# Design Review: A Nanobody Against a Chloroflexota PPM-Type Phosphatase Domain

The target is a PPM-type phosphatase domain-containing protein from a Chloroflexota bacterium. The binder is a nanobody, a single antibody domain that makes contact mainly through three loops, CDR1 to CDR3. The chemical problem is a site of two characters: a nonpolar, partly aromatic patch on helices, and around it a rim of acidic, basic and polar residues. A binder has to cover the first without burying charge badly, and meet the second without stranding polar groups.

None of the binding outcomes below rests on a measured affinity; they are computed, as are the structures.

Target sequence: MLWLGQFGIADGKAQEETPWVGVFPDETRGPEASDLLLIVQPATAESVEFCSELKEAVGSVFHKSKLSLTGGLLRALREAHENLREWNRKSLKEHWVAAGISCAAVRGNEVYLAQVAPAGAAFYRTSEIRQVRPQLADALEPLGMFDEFWPEFSLFEMEEGDRLLLMTPGLAQSLPEEGLAGSLALPADEVLPAVYRQANALPDCGAVLIAALPSLEGDVEEPSAKLIADG

Starting design: QVQLQESGGGLVQAGGSLRLSCAASAAKSTPFFMGWYRQAPGKERAAAAAARRGGSASAADSVKGRFTISRDNAKNTVYLQMNSLKPEDTAVYYCAANRGILTGDFYWGQGTQVTVSS

In silico complex, binder last:
Amino acid sequence: MLWLGQFGIADGKAQEETPWVGVFPDETRGPEASDLLLIVQPATAESVEFCSELKEAVGSVFHKSKLSLTGGLLRALREAHENLREWNRKSLKEHWVAAGISCAAVRGNEVYLAQVAPAGAAFYRTSEIRQVRPQLADALEPLGMFDEFWPEFSLFEMEEGDRLLLMTPGLAQSLPEEGLAGSLALPADEVLPAVYRQANALPDCGAVLIAALPSLEGDVEEPSAKLIADG
Amino acid sequence: QVQLQESGGGLVQAGGSLRLSCAASAAKSTPFFMGWYRQAPGKERAAAAAARRGGSASAADSVKGRFTISRDNAKNTVYLQMNSLKPEDTAVYYCAANRGILTGDFYWGQGTQVTVSS
């Protein structure tokens, strides 16, 4: 079963709602329920104002979709990309909007991750971390900037003790890999507080944790997307 | 529906000035974006100057230093001060507004003619 948590910092303060973190629970509750979790990274200072609109649009399109999980993720990101392209085509360059995103669709023990740079995530298994981010350095092509649209997909079949942490890139850059590994090794409910303590100097950042817990008798526990590090 | 009402166009000599005004009516909230676009004969409509609700304002390179946009959010009104006008500034000027990038449509005024004689 998967434990879900998040925190966001805006204007130097932890808040329940921030532009960078989106949590979109599936209103249906059953083995087919799929929650959407996302991190939005503005690619320019001019894009900061639009992050909340972007996360809401992606969340809405994903949950209205009747496609597969990867089809739903792709549709949500493609629609956002095309709308941003149209805005940018009509706008002065100084008003162009572009963003990176990490979107995780969670169903059962499976996590489908779609990323458009700038984006960052870390996968933790058996005391080792693997960085999970778009691989092509010269393909830093945020949503809205170019005609081409190339999200990168990953699938994680989560096993007991596994952790997937989505982060705004600035947060990821500020965390030494050794310290991050130490934080991800903690009990699930202690990971985000530990990461938050390392992030508290950042004015704007966010993180989402997906942690696989030991199975319990009965085997069913609802995913929960709660944790605001409020000091 | 947002309705845009433009005023201030006309005929002016090269080197002169005009001030365009555009008010948004029937808007239920302050538009995120208001701006001025222009279309010269035989050309596509292009942005001349724009202002976002948060105060960011810009003008196209071809008119920077000559055109200044300002915005009164309380009145949902945008103004374009056009100085040092040139014959190549002759165009129909359209007011535009948008309430949000992913959730709002672009709204257009009917346009006002600016003619700069040499």

Numbering is sequential along each chain. On the target, Phe50, Leu54, Ala57, Leu84 and Trp87 form much of the nonpolar patch. Glu46, Glu49, Glu53, Lys90, Lys93, Glu94 and His95 supply charge and polarity around it. In the starting design, the binder's Phe32, Phe33, Ile101, Leu102 and Phe106 cover the patch, while Arg52 forms salt bridges with Glu46 and Glu49, and Lys64 forms one with Glu94. This design is the first template.

## 1. p.Gly100Arg and p.Leu102Glu

This variant carries two CDR3 replacements, p.Gly100Arg and p.Leu102Glu. It is predicted to bind far more weakly than the template, which stays in place. In the template, the binder's Gly100 only grazes the target's Glu53. Leu102 is much more deeply involved: it lies against Glu53, Leu54, Ala57, Asn83 and Leu84, and its backbone hydrogen-bonds to Glu53. The variant has no reliably predicted placement, so its new contacts cannot be read. A likely reason is that glutamate puts a charge where leucine met a largely nonpolar surface, though the two replacements are not separated.

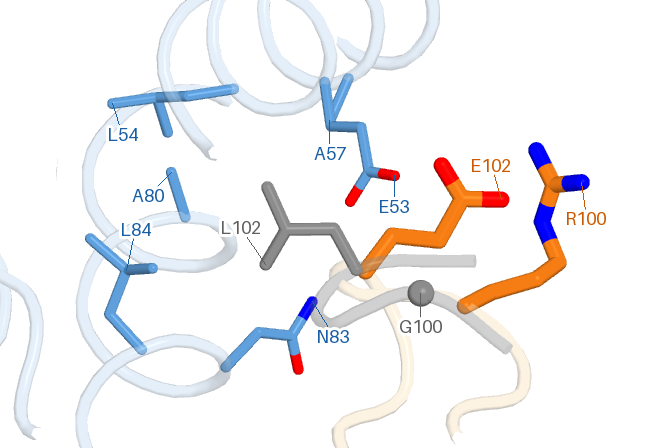
Close-up of p.Leu102Glu and p.Gly100Arg, with the old side chains in gray, the new ones in orange and target residues including Glu53, Leu54 and Leu84 in blue. Throughout, dashed lines are the polar contacts of just the one model drawn; some don't hold up in repeat predictions, and the text doesn't count them.

## 2. p.Leu102Ile

Here p.Leu102Ile is the only replacement, and predicted affinity is essentially unchanged. The template is kept. Ile102 still rests against the target's Glu53, Leu54 and Leu84, and its backbone now hydrogen-bonds to both Glu53 and Asn83. In exchange, the side chain gives up Ala57, and the binder's Ser56 loses its hydrogen bond to His95. Isoleucine is as nonpolar as leucine and similar in size, which probably explains why the change is tolerated.

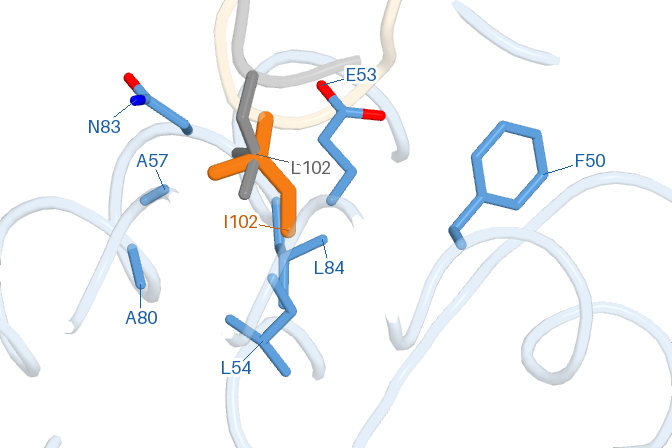
Close-up of p.Leu102Ile, with target residues including Glu53, Leu54, Asn83 and Leu84.

## 3. p.Ala57Gly, p.Ala59Ser and p.Leu102Arg

Three replacements come together: p.Ala57Gly and p.Ala59Ser in CDR2, and p.Leu102Arg in CDR3. The variant is computed to be strongly unfavorable, and the template stands. The binder's Ala57 and Ala59 make only marginal contact, with His95 and Leu92 respectively, whereas Leu102 sits in the nonpolar patch. Again the complex cannot be placed with confidence. Arginine's charge is opposite to that of nearby Glu53, yet the variant still fares badly, which suggests that polarity at position 102 matters more than the sign of the charge. The CDR2 replacements may contribute.

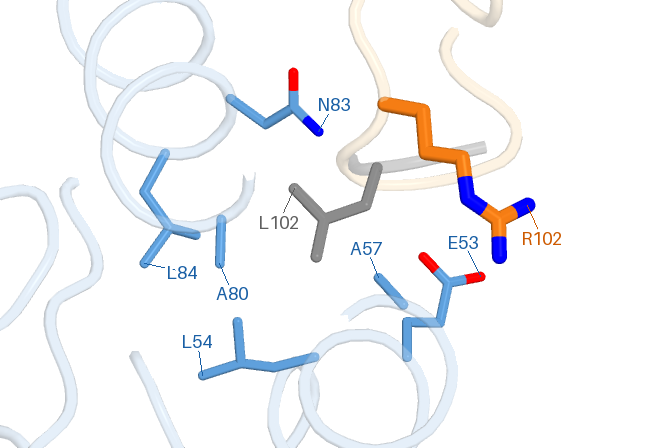
Close-up of p.Leu102Arg, with target residues including Glu53, Leu54, Asn83 and Leu84.

## 4. p.Ser58Arg and p.Leu102Gln

This variant pairs p.Ser58Arg in CDR2 with p.Leu102Gln in CDR3. Together they are predicted to destabilize the complex severely, so the template does not change. The binder's Ser58 lightly touches Leu92, Glu94 and His95, and Leu102 makes the nonpolar contacts already described. No trustworthy arrangement emerges for either new side chain. Glutamine is uncharged but polar, so a poor match to the nonpolar patch remains a plausible reason; a share of the loss could equally belong to Arg58.

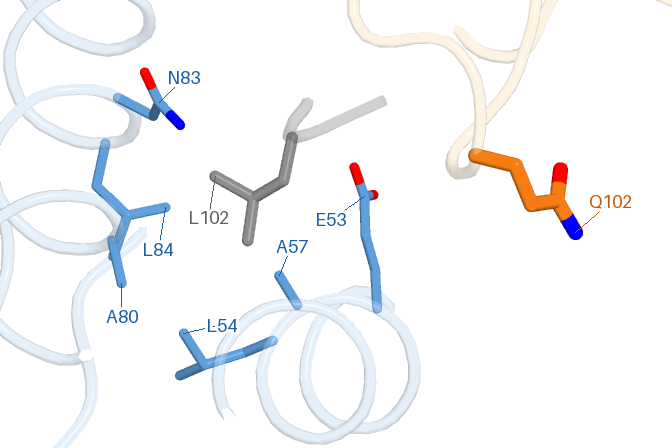
Close-up of p.Leu102Gln, laid onto the earlier design's pose, with target residues including Glu53, Leu54, Asn83 and Leu84.

## 5. p.Ser58Ala

The single replacement p.Ser58Ala, in CDR2, is predicted to bind more tightly, and the variant becomes the new template. Where Ser58 made only light contact, Ala58 settles against the target's Leu92, Glu94 and His95. Two backbone hydrogen bonds also appear nearby, from the binder's Gly54 to Glu49 and from Ser56 to His95. Alanine has no hydroxyl to leave unsatisfied at the interface, which may be part of the gain.

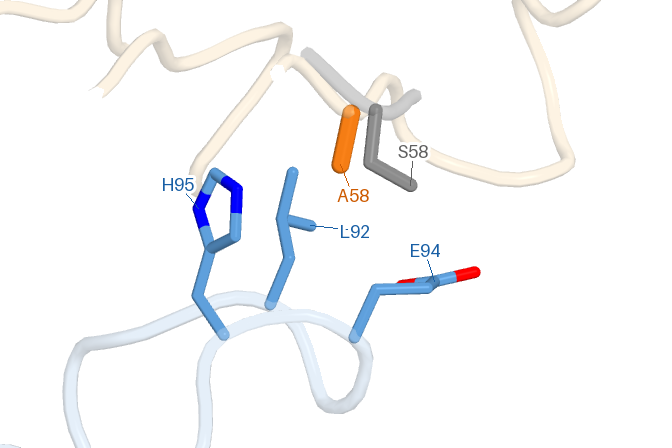
Close-up of p.Ser58Ala, with target residues Leu92, Glu94 and His95.

## 6. p.Phe106Leu

With p.Phe106Leu alone, in CDR3, predicted affinity barely moves, and the template is retained. Phe106 lies against the target's Trp87 and Lys90; Leu106 keeps Lys90 but gives up Trp87. The backbone hydrogen bond from the binder's Gly54 to Glu49 also disappears. Leucine preserves the nonpolar character though not the aromatic ring, so the ring does not appear essential here.

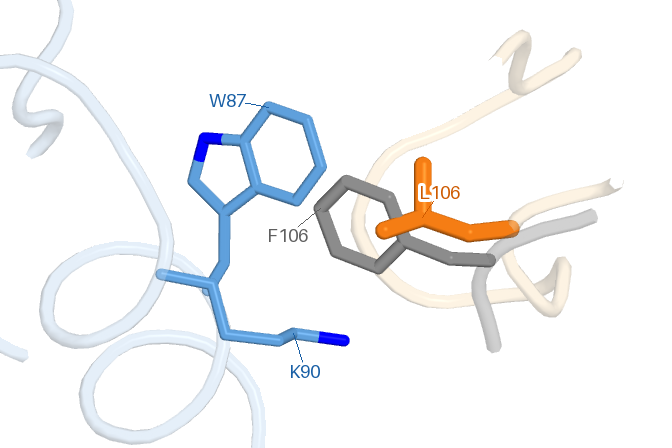
Close-up of p.Phe106Leu, with target residues Trp87 and Lys90.

## 7. p.Phe33Glu and p.Asn98Met

This variant joins p.Phe33Glu in CDR1 to p.Asn98Met in CDR3. The pair is computed to be neutral, and the template carries on. Both original side chains touch the target's Trp87, and both replacements still do. Glu33 adds a hydrogen bond to His95, while the binder's Ser56 loses its backbone hydrogen bond to that same histidine. One polar contact thus seems to replace another, although the individual effects of the two replacements remain unknown.

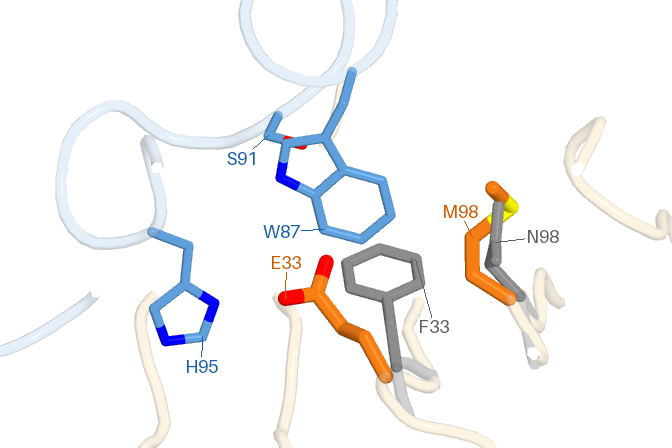
Close-up of p.Phe33Glu and p.Asn98Met, with target residues Trp87, Ser91 and His95.

## 8. p.Gly54Lys and p.Ile101Asn

The replacements are p.Gly54Lys in CDR2 and p.Ile101Asn in CDR3. The variant is predicted to bind more weakly, and the template remains. Ile101 fits against the target's Phe50, Trp87 and Val97, with a backbone hydrogen bond to Glu53; Asn101 keeps only a faint touch on Glu53. Lys54 finds no lasting partner, and Gly54's backbone bond to Glu49 is gone, as is Leu102's to Glu53. The binder's Phe32 does gain contact with Phe50. Putting a polar side chain in place of a nonpolar one at 101 is a probable cause, but Lys54 cannot be cleared.

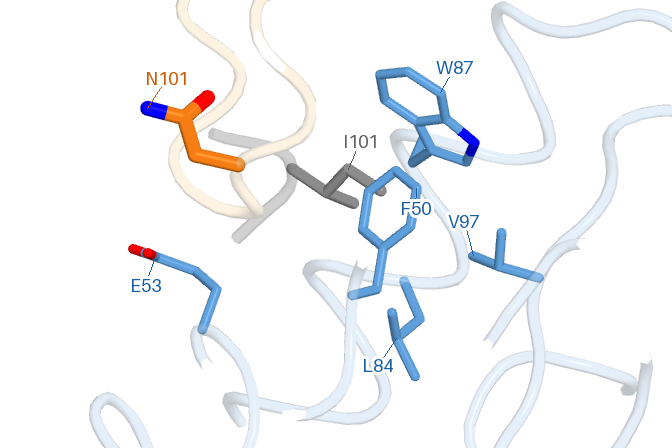
Close-up of p.Ile101Asn, with target residues including Phe50, Glu53, Trp87 and Val97.

## 9. p.Ala59Phe and p.Gly100Leu

Two nonpolar replacements are combined, p.Ala59Phe in CDR2 and p.Gly100Leu in CDR3. Predicted affinity holds level, so the template is unchanged. Despite its size, Phe59 merely brushes the target's Leu92 and Glu94, where Ala59 brushed Leu92. Leu100 makes firmer contact with Glu53 than glycine did. Meanwhile, the binder's Ala58 loses Glu94 and Ile101 loses Val97. These small gains and losses plausibly offset each other.

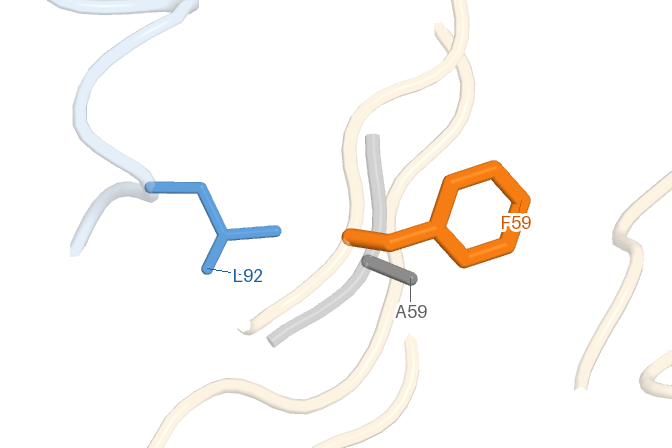
Close-up of p.Ala59Phe, with target residue Leu92.

## 10. p.Ala59Trp and p.Ile101Lys

This variant brings together p.Ala59Trp in CDR2 and p.Ile101Lys in CDR3. It is predicted to destabilize the complex, and the template is not replaced. Lys101 keeps the target's Phe50 and the backbone hydrogen bond to Glu53 and adds contact with Glu49, but it loses Trp87 and Val97. Trp59 does little more than skim Leu92 and Glu94. Elsewhere, Phe32 gains Phe50, Gly54 loses its bond to Glu49, and Ala58 moves off Glu94, while the binder's Asp61 is no longer close to that like-charged residue. Lysine's charge probably suits the nonpolar side of this site poorly, though Trp59 may also contribute.

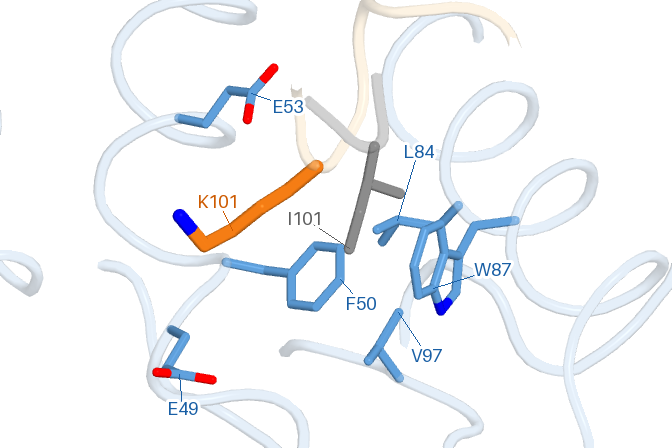
Close-up of p.Ile101Lys, with target residues including Glu49, Phe50, Trp87 and Val97.

## 11. p.Ala51Ile, p.Arg52Leu and p.Ile101Pro

Three replacements arrive at once: p.Ala51Ile and p.Arg52Leu in CDR2, and p.Ile101Pro in CDR3. Together they are predicted to stabilize the complex, and this variant becomes the template. The contacts alone do not account for the gain. Arg52 gives up its salt bridge with the target's Glu49 and its side-chain hydrogen bonds to the backbones of Glu46 and His95; Leu52 keeps only His95. Pro101 holds Phe50 and Trp87 and adds side contact with Glu53, but loses the backbone hydrogen bond there. Ile51 stays marginal, near His95. Leucine avoids the cost of stripping water from a charged arginine, which may help, but no single replacement can be credited.

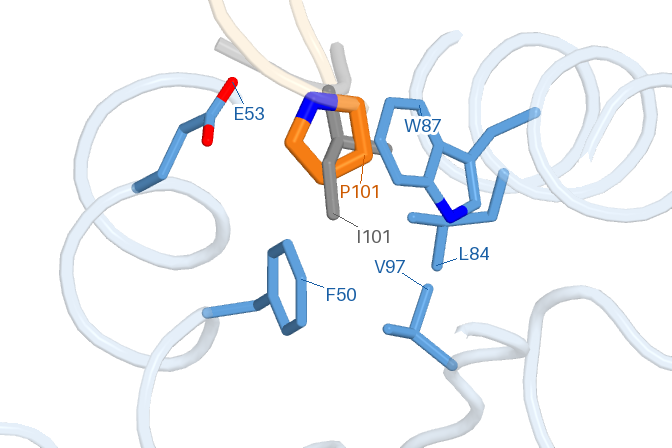
Close-up of p.Ile101Pro, with target residues including Phe50, Glu53, Trp87 and Val97.

## 12. p.Leu52Phe, p.Ala58Leu and p.Ala59Leu

All three replacements lie in CDR2: p.Leu52Phe, p.Ala58Leu and p.Ala59Leu. The variant is predicted to bind far more weakly, and the template is kept. In the template, Leu52 contacts the target's His95, Ala58 rests on Leu92 and Glu94, and Ala59 scarcely reaches Leu92. The new side chains have no dependable predicted position. Each is larger than the one it replaces, so crowding across this short stretch is a reasonable suspicion, without showing which replacement matters most.

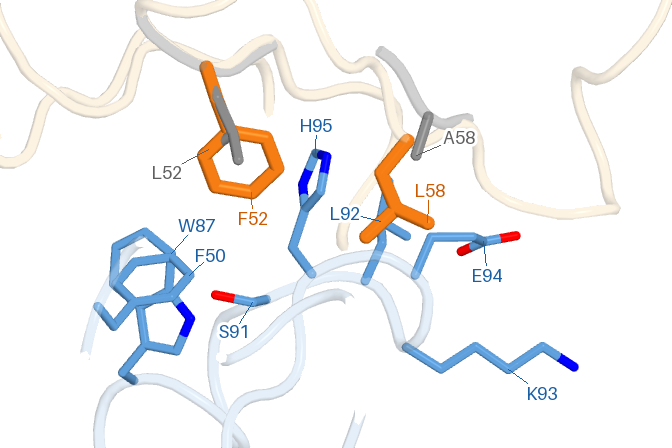
Close-up of p.Ala58Leu and p.Leu52Phe, laid onto the earlier design's pose, with target residues including Leu92, Glu94 and His95.

## 13. p.Leu52Ile, p.Ala58Val and p.Leu102Phe

This variant combines p.Leu52Ile and p.Ala58Val in CDR2 with p.Leu102Phe in CDR3. Overall, predicted affinity shows no real change, and the template stays. Ile52 retains the target's His95, and Val58 holds Leu92 and Glu94 while adding His95. Phe102 still covers Leu54, Ala57, Ala80 and Leu84, and its side chain also meets Asn83, although the backbone hydrogen bond to Asn83 is lost. The binder's Asp61 gains a salt bridge with Lys93. All three replacements remain nonpolar, which probably keeps the interface intact.

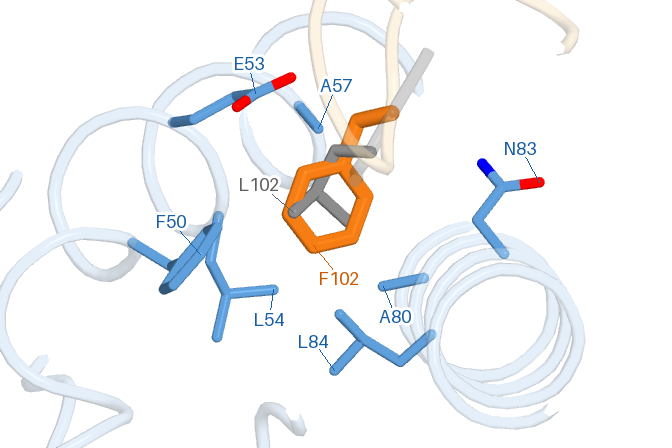
Close-up of p.Leu102Phe, with target residues including Glu53, Leu54, Asn83 and Leu84.

## 14. p.Gly54Ser and p.Gly104Pro

Two glycines are replaced, by p.Gly54Ser in CDR2 and p.Gly104Pro in CDR3. The variant is computed to be favorable, and it becomes the template. Neither glycine has a steady partner beforehand. Ser54 now hydrogen-bonds to the target's Glu49, and Pro104 rests against Asn83. The binder's Leu52 also reaches Phe50, and Pro101 regains Val97. Turning two idle positions into contacts may explain the gain, but how it divides between them is unknown.

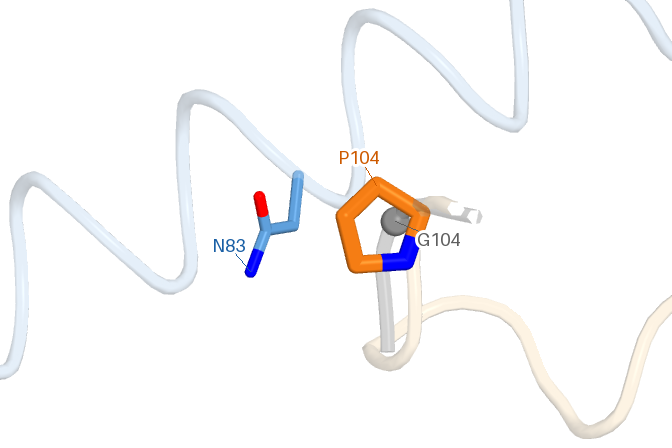
Close-up of p.Gly104Pro, with target residue Asn83.

## 15. p.Pro101Glu and p.Leu102Ile

The two neighboring CDR3 replacements are p.Pro101Glu and p.Leu102Ile. Predicted affinity falls sharply, leaving the template as it was. Pro101 fits against the target's Phe50, Glu53, Trp87 and Val97; Glu101 hardly meets Phe50 and Glu53. Ile102 keeps its nonpolar neighbors but loses backbone hydrogen bonds to Glu53 and Asn83. Leu52, Ser54 and Ser56 also lose contacts, with Phe50, Glu49 and His95, while Pro104 gains Glu86 and a backbone bond to Lys90. Negative Glu101 beside negative Glu53 is the likelier culprit, since p.Leu102Ile alone was neutral in the starting design.

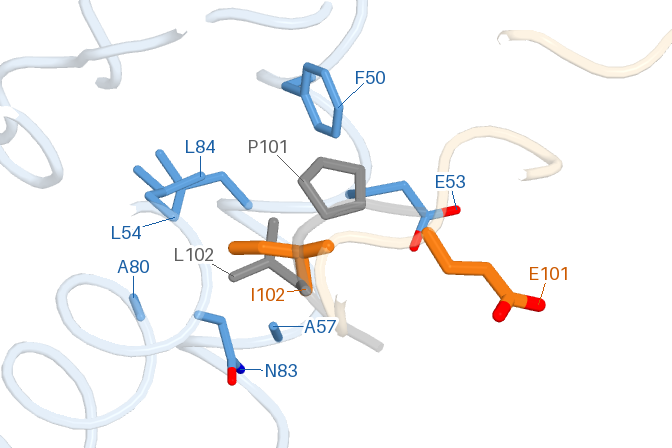
Close-up of p.Leu102Ile and p.Pro101Glu, with target residues including Phe50, Glu53, Trp87 and Val97.

## The final design

The variant with p.Gly54Ser and p.Gly104Pro is the overall best. It also carries p.Ala51Ile, p.Arg52Leu, p.Ser58Ala and p.Ile101Pro, and is predicted to bind far more tightly than the starting design.

Final design: QVQLQESGGGLVQAGGSLRLSCAASAAKSTPFFMGWYRQAPGKERAAAAAILRSGSAAAADSVKGRFTISRDNAKNTVYLQMNSLKPEDTAVYYCAANRGPLTPDFYWGQGTQVTVSS

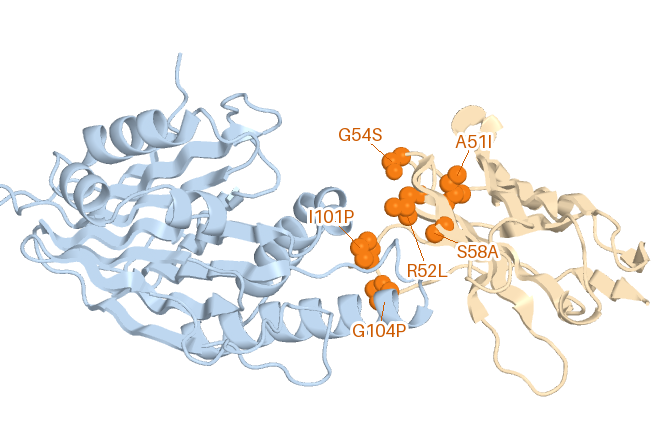
The whole final complex, with the target in pale blue, the binder in pale orange and the side chains that differ from the start as orange spheres.

## What this target wants from a binder

The predictions favor a nonpolar CDR3 tip. Position 102 faces the patch around the target's Leu54 and Leu84 and wants leucine, with isoleucine neutral on its own and phenylalanine tolerated in company. Every variant with a charged or polar residue there fares far worse, always alongside other replacements. Position 101, near Phe50 and Trp87, favors proline or isoleucine; asparagine, lysine and glutamate all appear in losing pairs.

In CDR2, position 58 wants a small nonpolar side chain against Leu92 and Glu94. Alanine there is the one improvement isolated to a single replacement. Position 52 does not need arginine's salt bridge, and leucine or isoleucine serves. Serine at 54, facing Glu49, and proline at 104, beside Asn83, look useful as a pair. At the edge, Lys64 pairs with Glu94 throughout the design's progress and is worth keeping, though it is untested.

What to avoid is polarity or charge at 101 and 102, and added bulk at 52, 58 and 59 all at once. Positions 33, 98 and 106, around Trp87, appear more forgiving and leave room to explore.